Student: The target is the DNA-binding transcriptional regulator BolA: MFREQIEAKIRAAFDPIYLEVADESYRHNVPAGSESHFKVIVVSESFTGERILSRHRSLYAVLSEELAGPVHALALHAYTLKEWTSLQNAVPASPPCRGARLIA

The starting minibinder is: DIDFSRVKFVRIVSVEQYEDGSVDADILVSYDGENWRRINVNDYPEVPAKVDEVDGQKYLVLEMEPDETHVLPADKLNQ

In silico complex, binder last:
């Protein structure tokens, strides 16, 4: 539920090449609507020329309603395609892309 | 000893920001959501912490890795 809202807002704001929004609340017997911790990976050319903290600030500003509600924490990663490609070459095996959408 | 690269879950216990911009915050951290440890951010300089405000809403911002930031709403937990 909140995962889909987060995805939609990020797509609208950043038009990402790659987007992963993962509900990291899996340790609980989690009823619907208990989604409180999310990991977010956004790859967007809109971040070109922006410092990392400015990108993160843009992300949590866009998600302010979710953070005012049930979402307690976001773990944010924001890359350009060049940066994302460099990380794939430098680190063995990326984390699984749970909930990821293929973006052409 | 805490391996911050393995921290997946964070919660705020208390947050204060002083006039010089410094932050005093107690947080709970966990690798797995079941086992939690309470720490003060000033005891762990490897996790820079700041308070940011956007549209009247305050956030605790924790830089646990060079490219990973944890953001938590601060105003809700101080009430």
């Amino acid at each position: 539920m909140f995962r889909e809202q987060i995805e939609a807002k990020i797509r609208a704001a950043f038009d990402p090449i790659y987007l992963e929004v993962a509900d990291e609340s899996y340790r609980h017997n989690v009823p619907a609507g208990s989604e409180s911790h999310f990991k977010v990976i956004v790859v967007s050319e809109s971040f070109t020329g922006e410092r990392i903290l400015s990108r993160h600030r843009s992300l949590y500003a866009v998600l302010s309603e979710e953070l005012a509600g049930p979402v307690h924490a976001l773990a944010l990663h924001a890359y350009t395609l060049k940066e994302w490609t460099s990380l794939q070459n430098a680190v063995p095996a990326s984390p699984p892309c749970r909930g990821a959408r293929l973006i052409a | 000893d805490i391996d911050f690269s393995r921290v997946k879950f964070v919660r705020i216990v208390s947050v204060e920001q002083y006039e010089d911009g410094s932050v005093d915050a107690d947080i709970l951290v966990s690798y797995d959501g079941e086992n939690w440890r309470r720490i003060n951010v000033n005891d762990y300089p490897e996790v820079p912490a700041k308070v940011d405000e956007v549209d009247g809403q305050k956030y605790l911002v924790l830089e646990m890795e060079p490219d990973e930031t944890h953001v938590l709403p601060a105003d809700k937990l101080n009430q």

Tutor: All the structures and binding outcomes here are computed predictions, not measurements.

Student: The first step puts lysine in place of binder Val54, which rests against the target's Tyr60 and Ala61. Weaker or stronger?

Tutor: Weaker, as predicted, so the start remains the parent sequence. Lysine keeps only the Ala61 contact, and packing also loosens at binder Asp52 and Glu63. A charged side chain probably suits this nonpolar helix patch poorly.

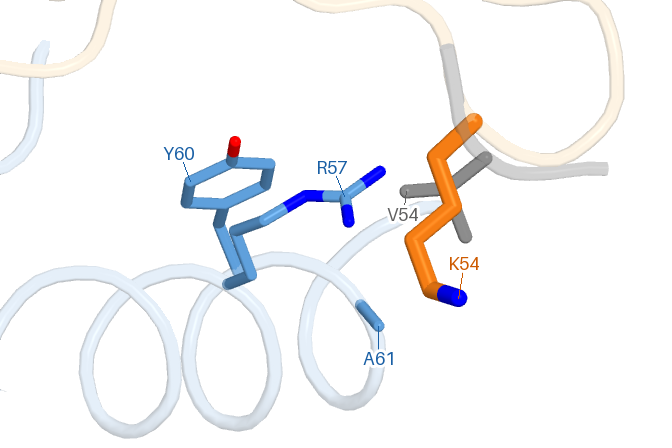
Lysine (orange) in place of binder Val54 (gray), with target Arg57, Tyr60 and Ala61 (blue). Only one of the repeated predictions is pictured each time, with dashes for its possible hydrogen bonds; the text goes by what most predictions agree on, which may be fewer bonds.

Student: Binder Pro66, in a loop, grazes target Ile52. Does phenylalanine in its place weaken or strengthen the grip?

Tutor: It greatly weakens the predicted grip, and no reliable bound arrangement emerges. Proline's rigid ring may shape the loop leading into the strand that pairs with the target.

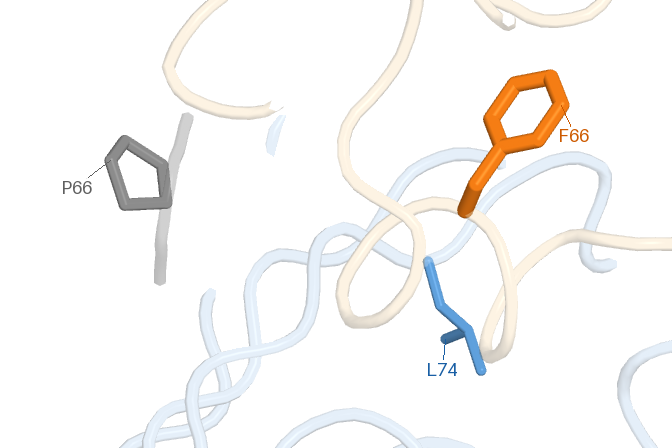
Phenylalanine in place of binder Pro66, with target Leu74.

Student: Binder Thr69 touches and hydrogen-bonds to target His56, and pairs backbones with target Leu76. Does phenylalanine in its place impair binding?

Tutor: No, predicted binding is left about intact. The backbone pairing survives, and the ring lies against target Ile52, Leu53 and His56. That packing may offset losses that include the His56 hydrogen bond. The parent sequence keeps threonine.

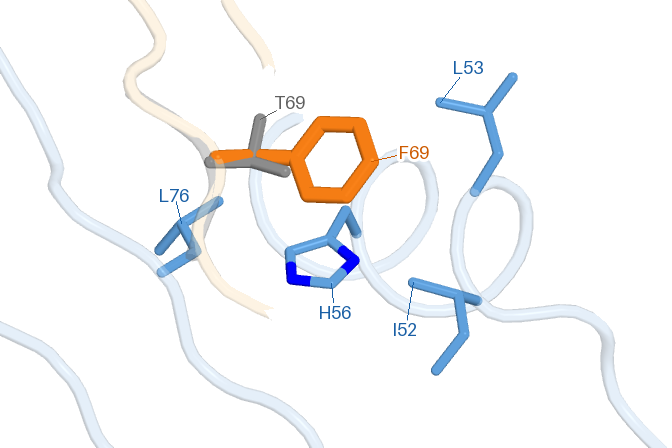
Phenylalanine in place of binder Thr69, with target Ile52, Leu53, His56 and Leu76.

Student: Binder Asp52 sits against the target's Arg57 and Tyr60, forming a salt bridge and a hydrogen bond respectively. Is binding gained or reduced with tryptophan in its place?

Tutor: Sharply reduced in the prediction, with no trustworthy placement of the binder. Tryptophan removes the charge that complements Arg57, and its bulk may be hard to accommodate.

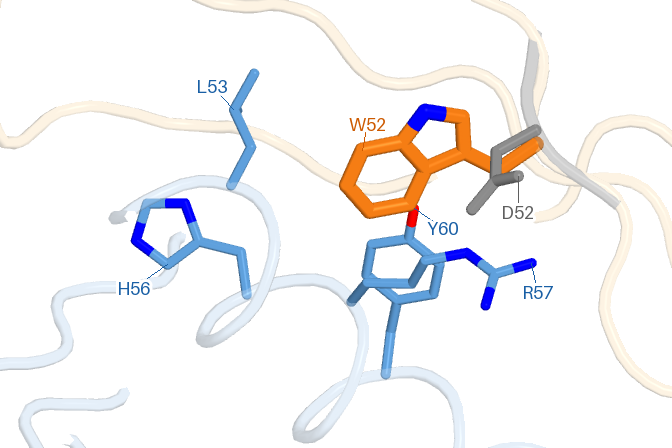
Tryptophan in place of binder Asp52, with target Leu53, His56, Arg57 and Tyr60.

Student: Binder Glu34, in a loop, has no lasting target contact. Say whether glutamine in its place hurts or helps.

Tutor: Neither, by prediction, so it isn't kept. Glutamine brushes target Arg27, while binder Lys8 loses its salt bridge to target Glu24. The charge at position 34 seems dispensable.

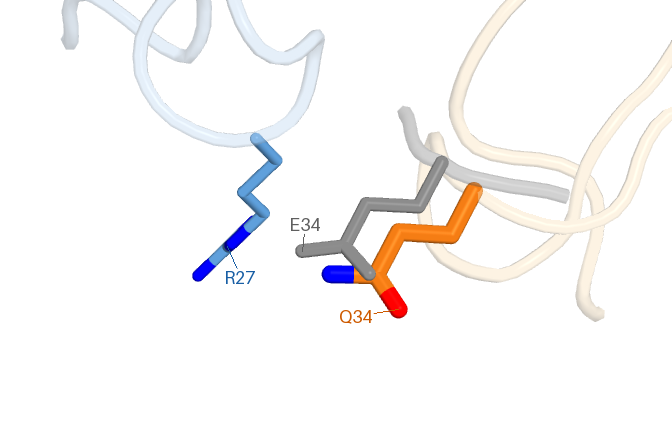
Glutamine in place of binder Glu34, with target Arg27.

Student: Binder Val71 nestles against target Tyr60 and Leu76 and pairs backbones with Leu74. Weaker or stronger with phenylalanine in its place?

Tutor: Far weaker in the model, which finds no convincing complex. Valine favors strand geometry, and this spot probably lacks room for an aromatic ring.

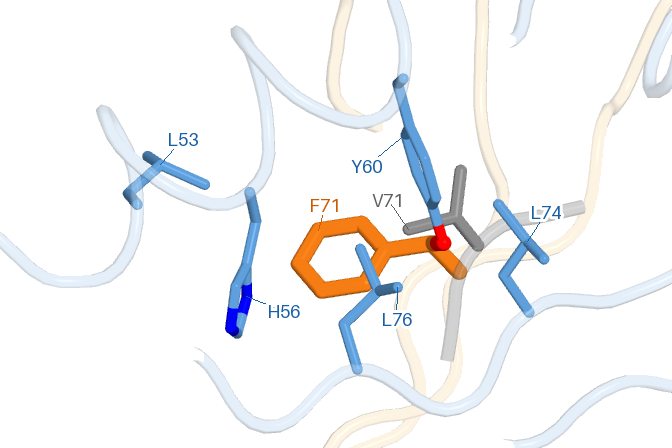
Phenylalanine in place of binder Val71, with target Leu53, His56, Tyr60, Leu74 and Leu76.

Student: Back to binder Asp52, the partner of target Arg57 and Tyr60. Does histidine in its place weaken or strengthen the grip?

Tutor: It weakens the predicted grip severely, leaving the binder's position uncertain. Histidine is smaller than tryptophan but also lacks a negative charge, which suggests that the carboxylate matters.

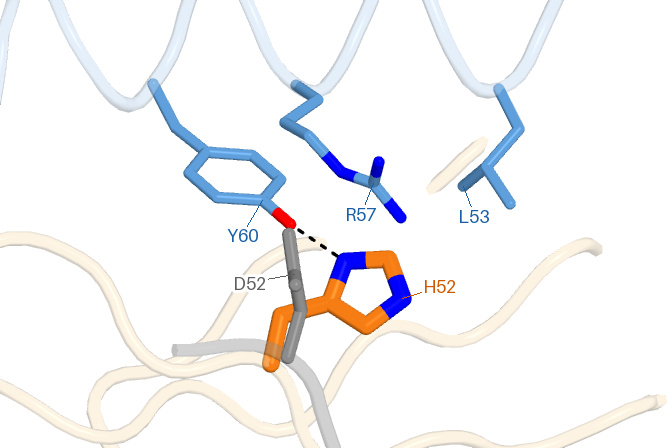
Histidine in place of binder Asp52, with target Leu53, Arg57 and Tyr60.

Student: Binder Glu63 leans on target Leu53. Does phenylalanine in its place impair binding?

Tutor: No, computed binding is about the same, and the parent sequence stays. The ring also leans on Leu53, so extra hydrophobic surface apparently adds little here.

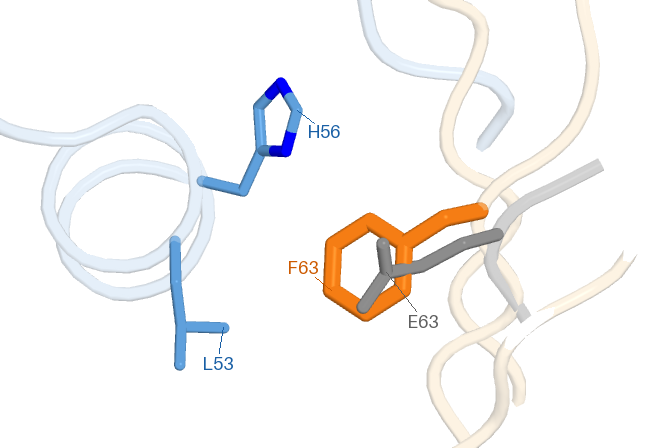
Phenylalanine in place of binder Glu63, with target Leu53 and His56.

Student: Is binding gained or reduced with alanine in place of binder Leu77, a loop residue without consistent target contact?

Tutor: Gained, the prediction says, and this becomes the parent sequence. Alanine makes no consistent contact either, and binder Lys8 loses its salt bridge to target Glu24, so the contacts don't explain the gain.

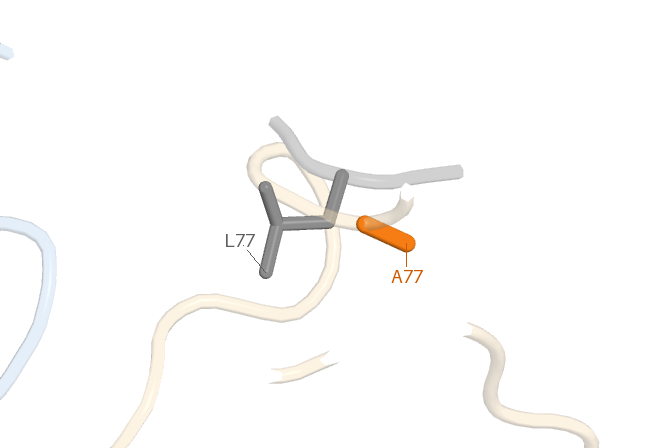
Alanine in place of binder Leu77.

Student: Binder Lys76 now hydrogen-bonds to the target's backbone at Leu67 and Gly69 and touches its His72. Say whether phenylalanine in its place hurts or helps.

Tutor: It hurts predicted binding. Phenylalanine finds no stable contact, and binder Val71 loses touch with target Leu76. Lysine's amino group can donate hydrogen bonds to backbone carbonyls, a likely anchor that the ring cannot supply.

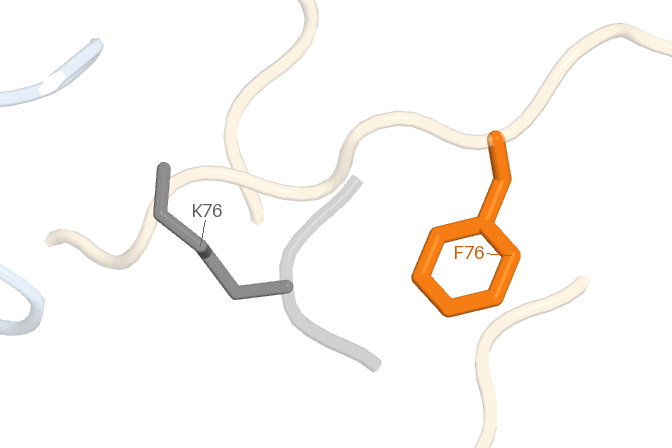
Phenylalanine in place of binder Lys76.

Student: Weaker or stronger: phenylalanine in place of binder Tyr31, a loop residue with no regular target partner?

Tutor: Neither, as modelled. Phenylalanine has no regular partner either, so the hydroxyl seems unimportant to the interface. Tyrosine stays.

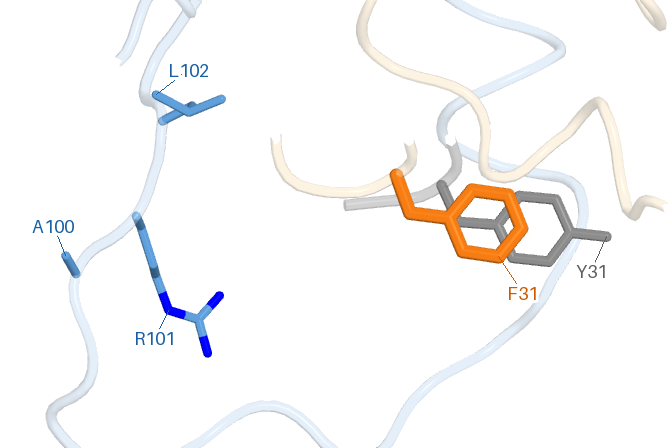
Phenylalanine in place of binder Tyr31, with target Ala100, Arg101 and Leu102.

Student: Does glutamine in place of binder Glu63, which lies against target Leu53, weaken or strengthen the grip?

Tutor: It strengthens the predicted grip and joins the parent sequence. Glutamine only skims Leu53, and the binder loses contacts from its Asp67 and Val71, so contacts don't account for this. Shedding a charge beside leucine might help, but neutral phenylalanine brings no gain, so that cannot be the whole reason.

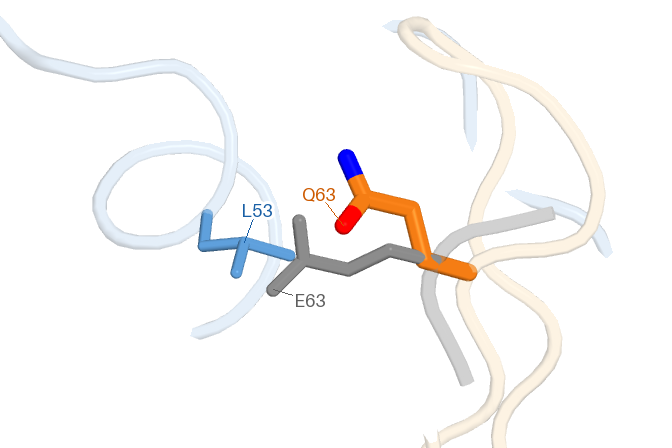
Glutamine in place of binder Glu63, with target Leu53.

Student: Does aspartate in place of binder Glu34, still without a lasting target contact, impair binding?

Tutor: No, predicted binding is essentially unchanged. Aspartate lightly touches target His28 and Asn29. Like glutamine, it seems too peripheral to matter, and it isn't carried forward.

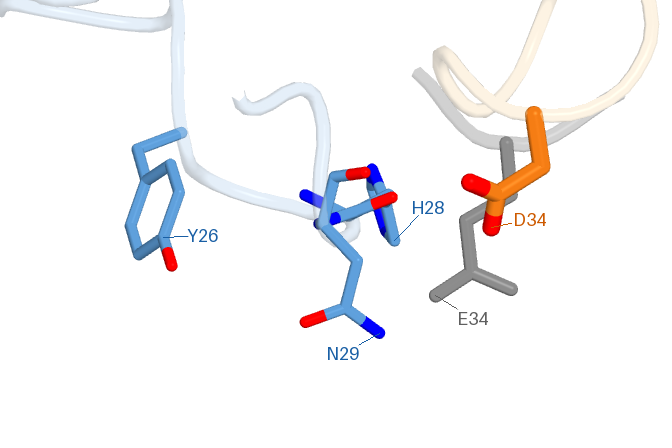
Aspartate in place of binder Glu34, with target Tyr26, His28 and Asn29.

Student: Binder Glu68 rests on target His77. Is binding gained or reduced with aspartate in its place?

Tutor: Reduced, in the prediction. Aspartate still meets His77, and binder Lys8 and Lys76 even gain polar contacts, so the cause is unclear. Perhaps aspartate's shorter reach or lower strand propensity is responsible.

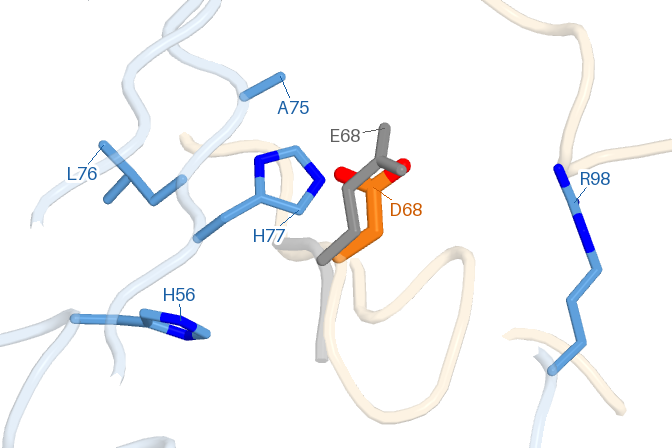
Aspartate in place of binder Glu68, with target His56, Ala75, Leu76, His77 and Arg98.

Student: Binder Trp36, in a loop, has no persistent target contact. Say whether phenylalanine in its place hurts or helps.

Tutor: It hurts computed binding. Phenylalanine makes no persistent contact either, and added contacts at binder Val54 and Lys76 don't explain a loss. The larger ring may support the binder's own fold.

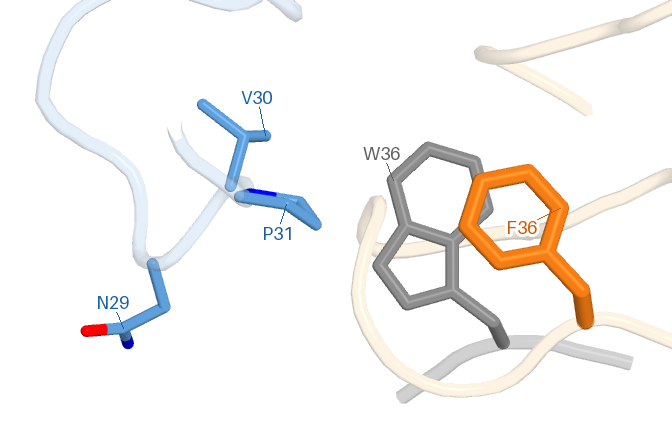
Phenylalanine in place of binder Trp36, with target Asn29, Val30 and Pro31.

Student: Weaker or stronger: tryptophan in place of binder His70, which lies over target Ala75?

Tutor: Neither, by prediction, so histidine stays. Tryptophan covers target Ala73 as well as Ala75. This face of the paired strands appears to accept bulk without rewarding it.

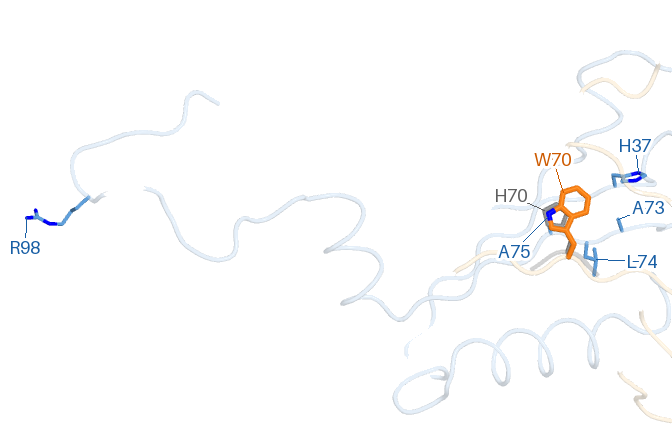
Tryptophan in place of binder His70, with target His37, Ala73, Leu74, Ala75 and Arg98.

Student: Binder Val7, in a loop, makes no sustained target contact. Does tyrosine in its place impair binding?

Tutor: Yes, predicted binding is impaired. Tyrosine gains no sustained contact, so the interface offers no explanation. It might disturb the adjoining binder strand, which meets the target.

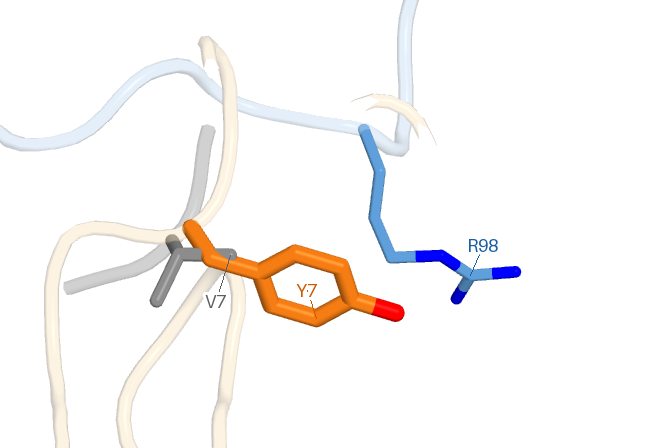
Tyrosine in place of binder Val7, with target Arg98.

Student: Binder Leu72 presses against target Ala73. Is binding gained or reduced with valine in its place?

Tutor: Gained, as modelled, and the substitution is kept. Valine only grazes target His72 and Ala73. Binder Arg11 now meets target His72 while binder Pro73 leaves it, and binder Lys8 regains its salt bridge to target Glu24. A smaller, strand-favoring residue may let its neighbors settle better.

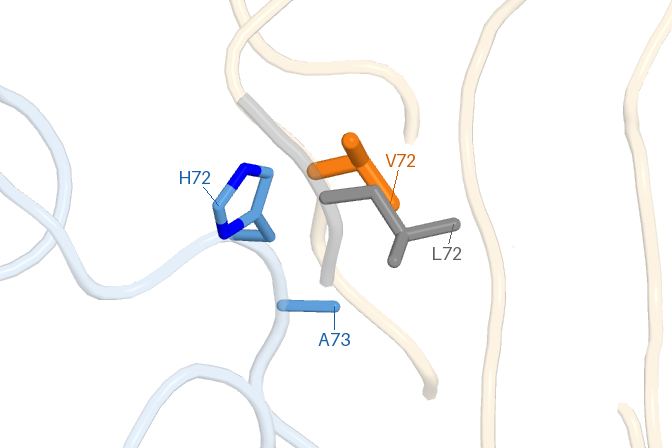
Valine in place of binder Leu72, with target His72 and Ala73.

Student: Which design is best overall?

Tutor: The one with alanine in place of Leu77, glutamine in place of Glu63 and valine in place of Leu72. Its predicted binding is far better than the start's, and its interface is modelled with confidence. Its sequence is: DIDFSRVKFVRIVSVEQYEDGSVDADILVSYDGENWRRINVNDYPEVPAKVDEVDGQKYLVLQMEPDETHVVPADKANQ

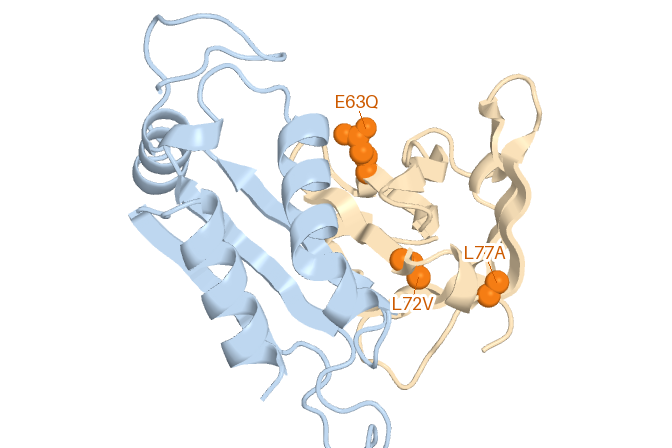
The whole final complex, with the target pale blue, the binder pale orange and side chains that differ from the start as orange spheres.

Student: What does this target want from a binder?

Tutor: The predictions favor a strand that pairs with the target's own, with binder Thr69 and Val71 bonding to the backbone of target Leu76 and Leu74. Along it, they prefer glutamate to aspartate at 68 and compact valines at 71 and 72, while 69 and 70 tolerate aromatic rings.

Against the target's helix, they favor aspartate at binder position 52 for target Arg57 and Tyr60, a small nonpolar side chain at 54, and glutamine at 63. Binder Lys76 supplies hydrogen bonds to the target's backbone where that helix ends. Binder Tyr59 and Val61 cover target Tyr60, and binder residues 8 to 11 meet target Glu24, His37 and His72, though no substitution tests those positions.

They disfavor rings in place of binder Asp52, Val71 or Lys76, lysine at 54, and phenylalanine for Pro66. They also favor keeping binder Val7 and Trp36 and having alanine at 77, although none of these consistently touches the target.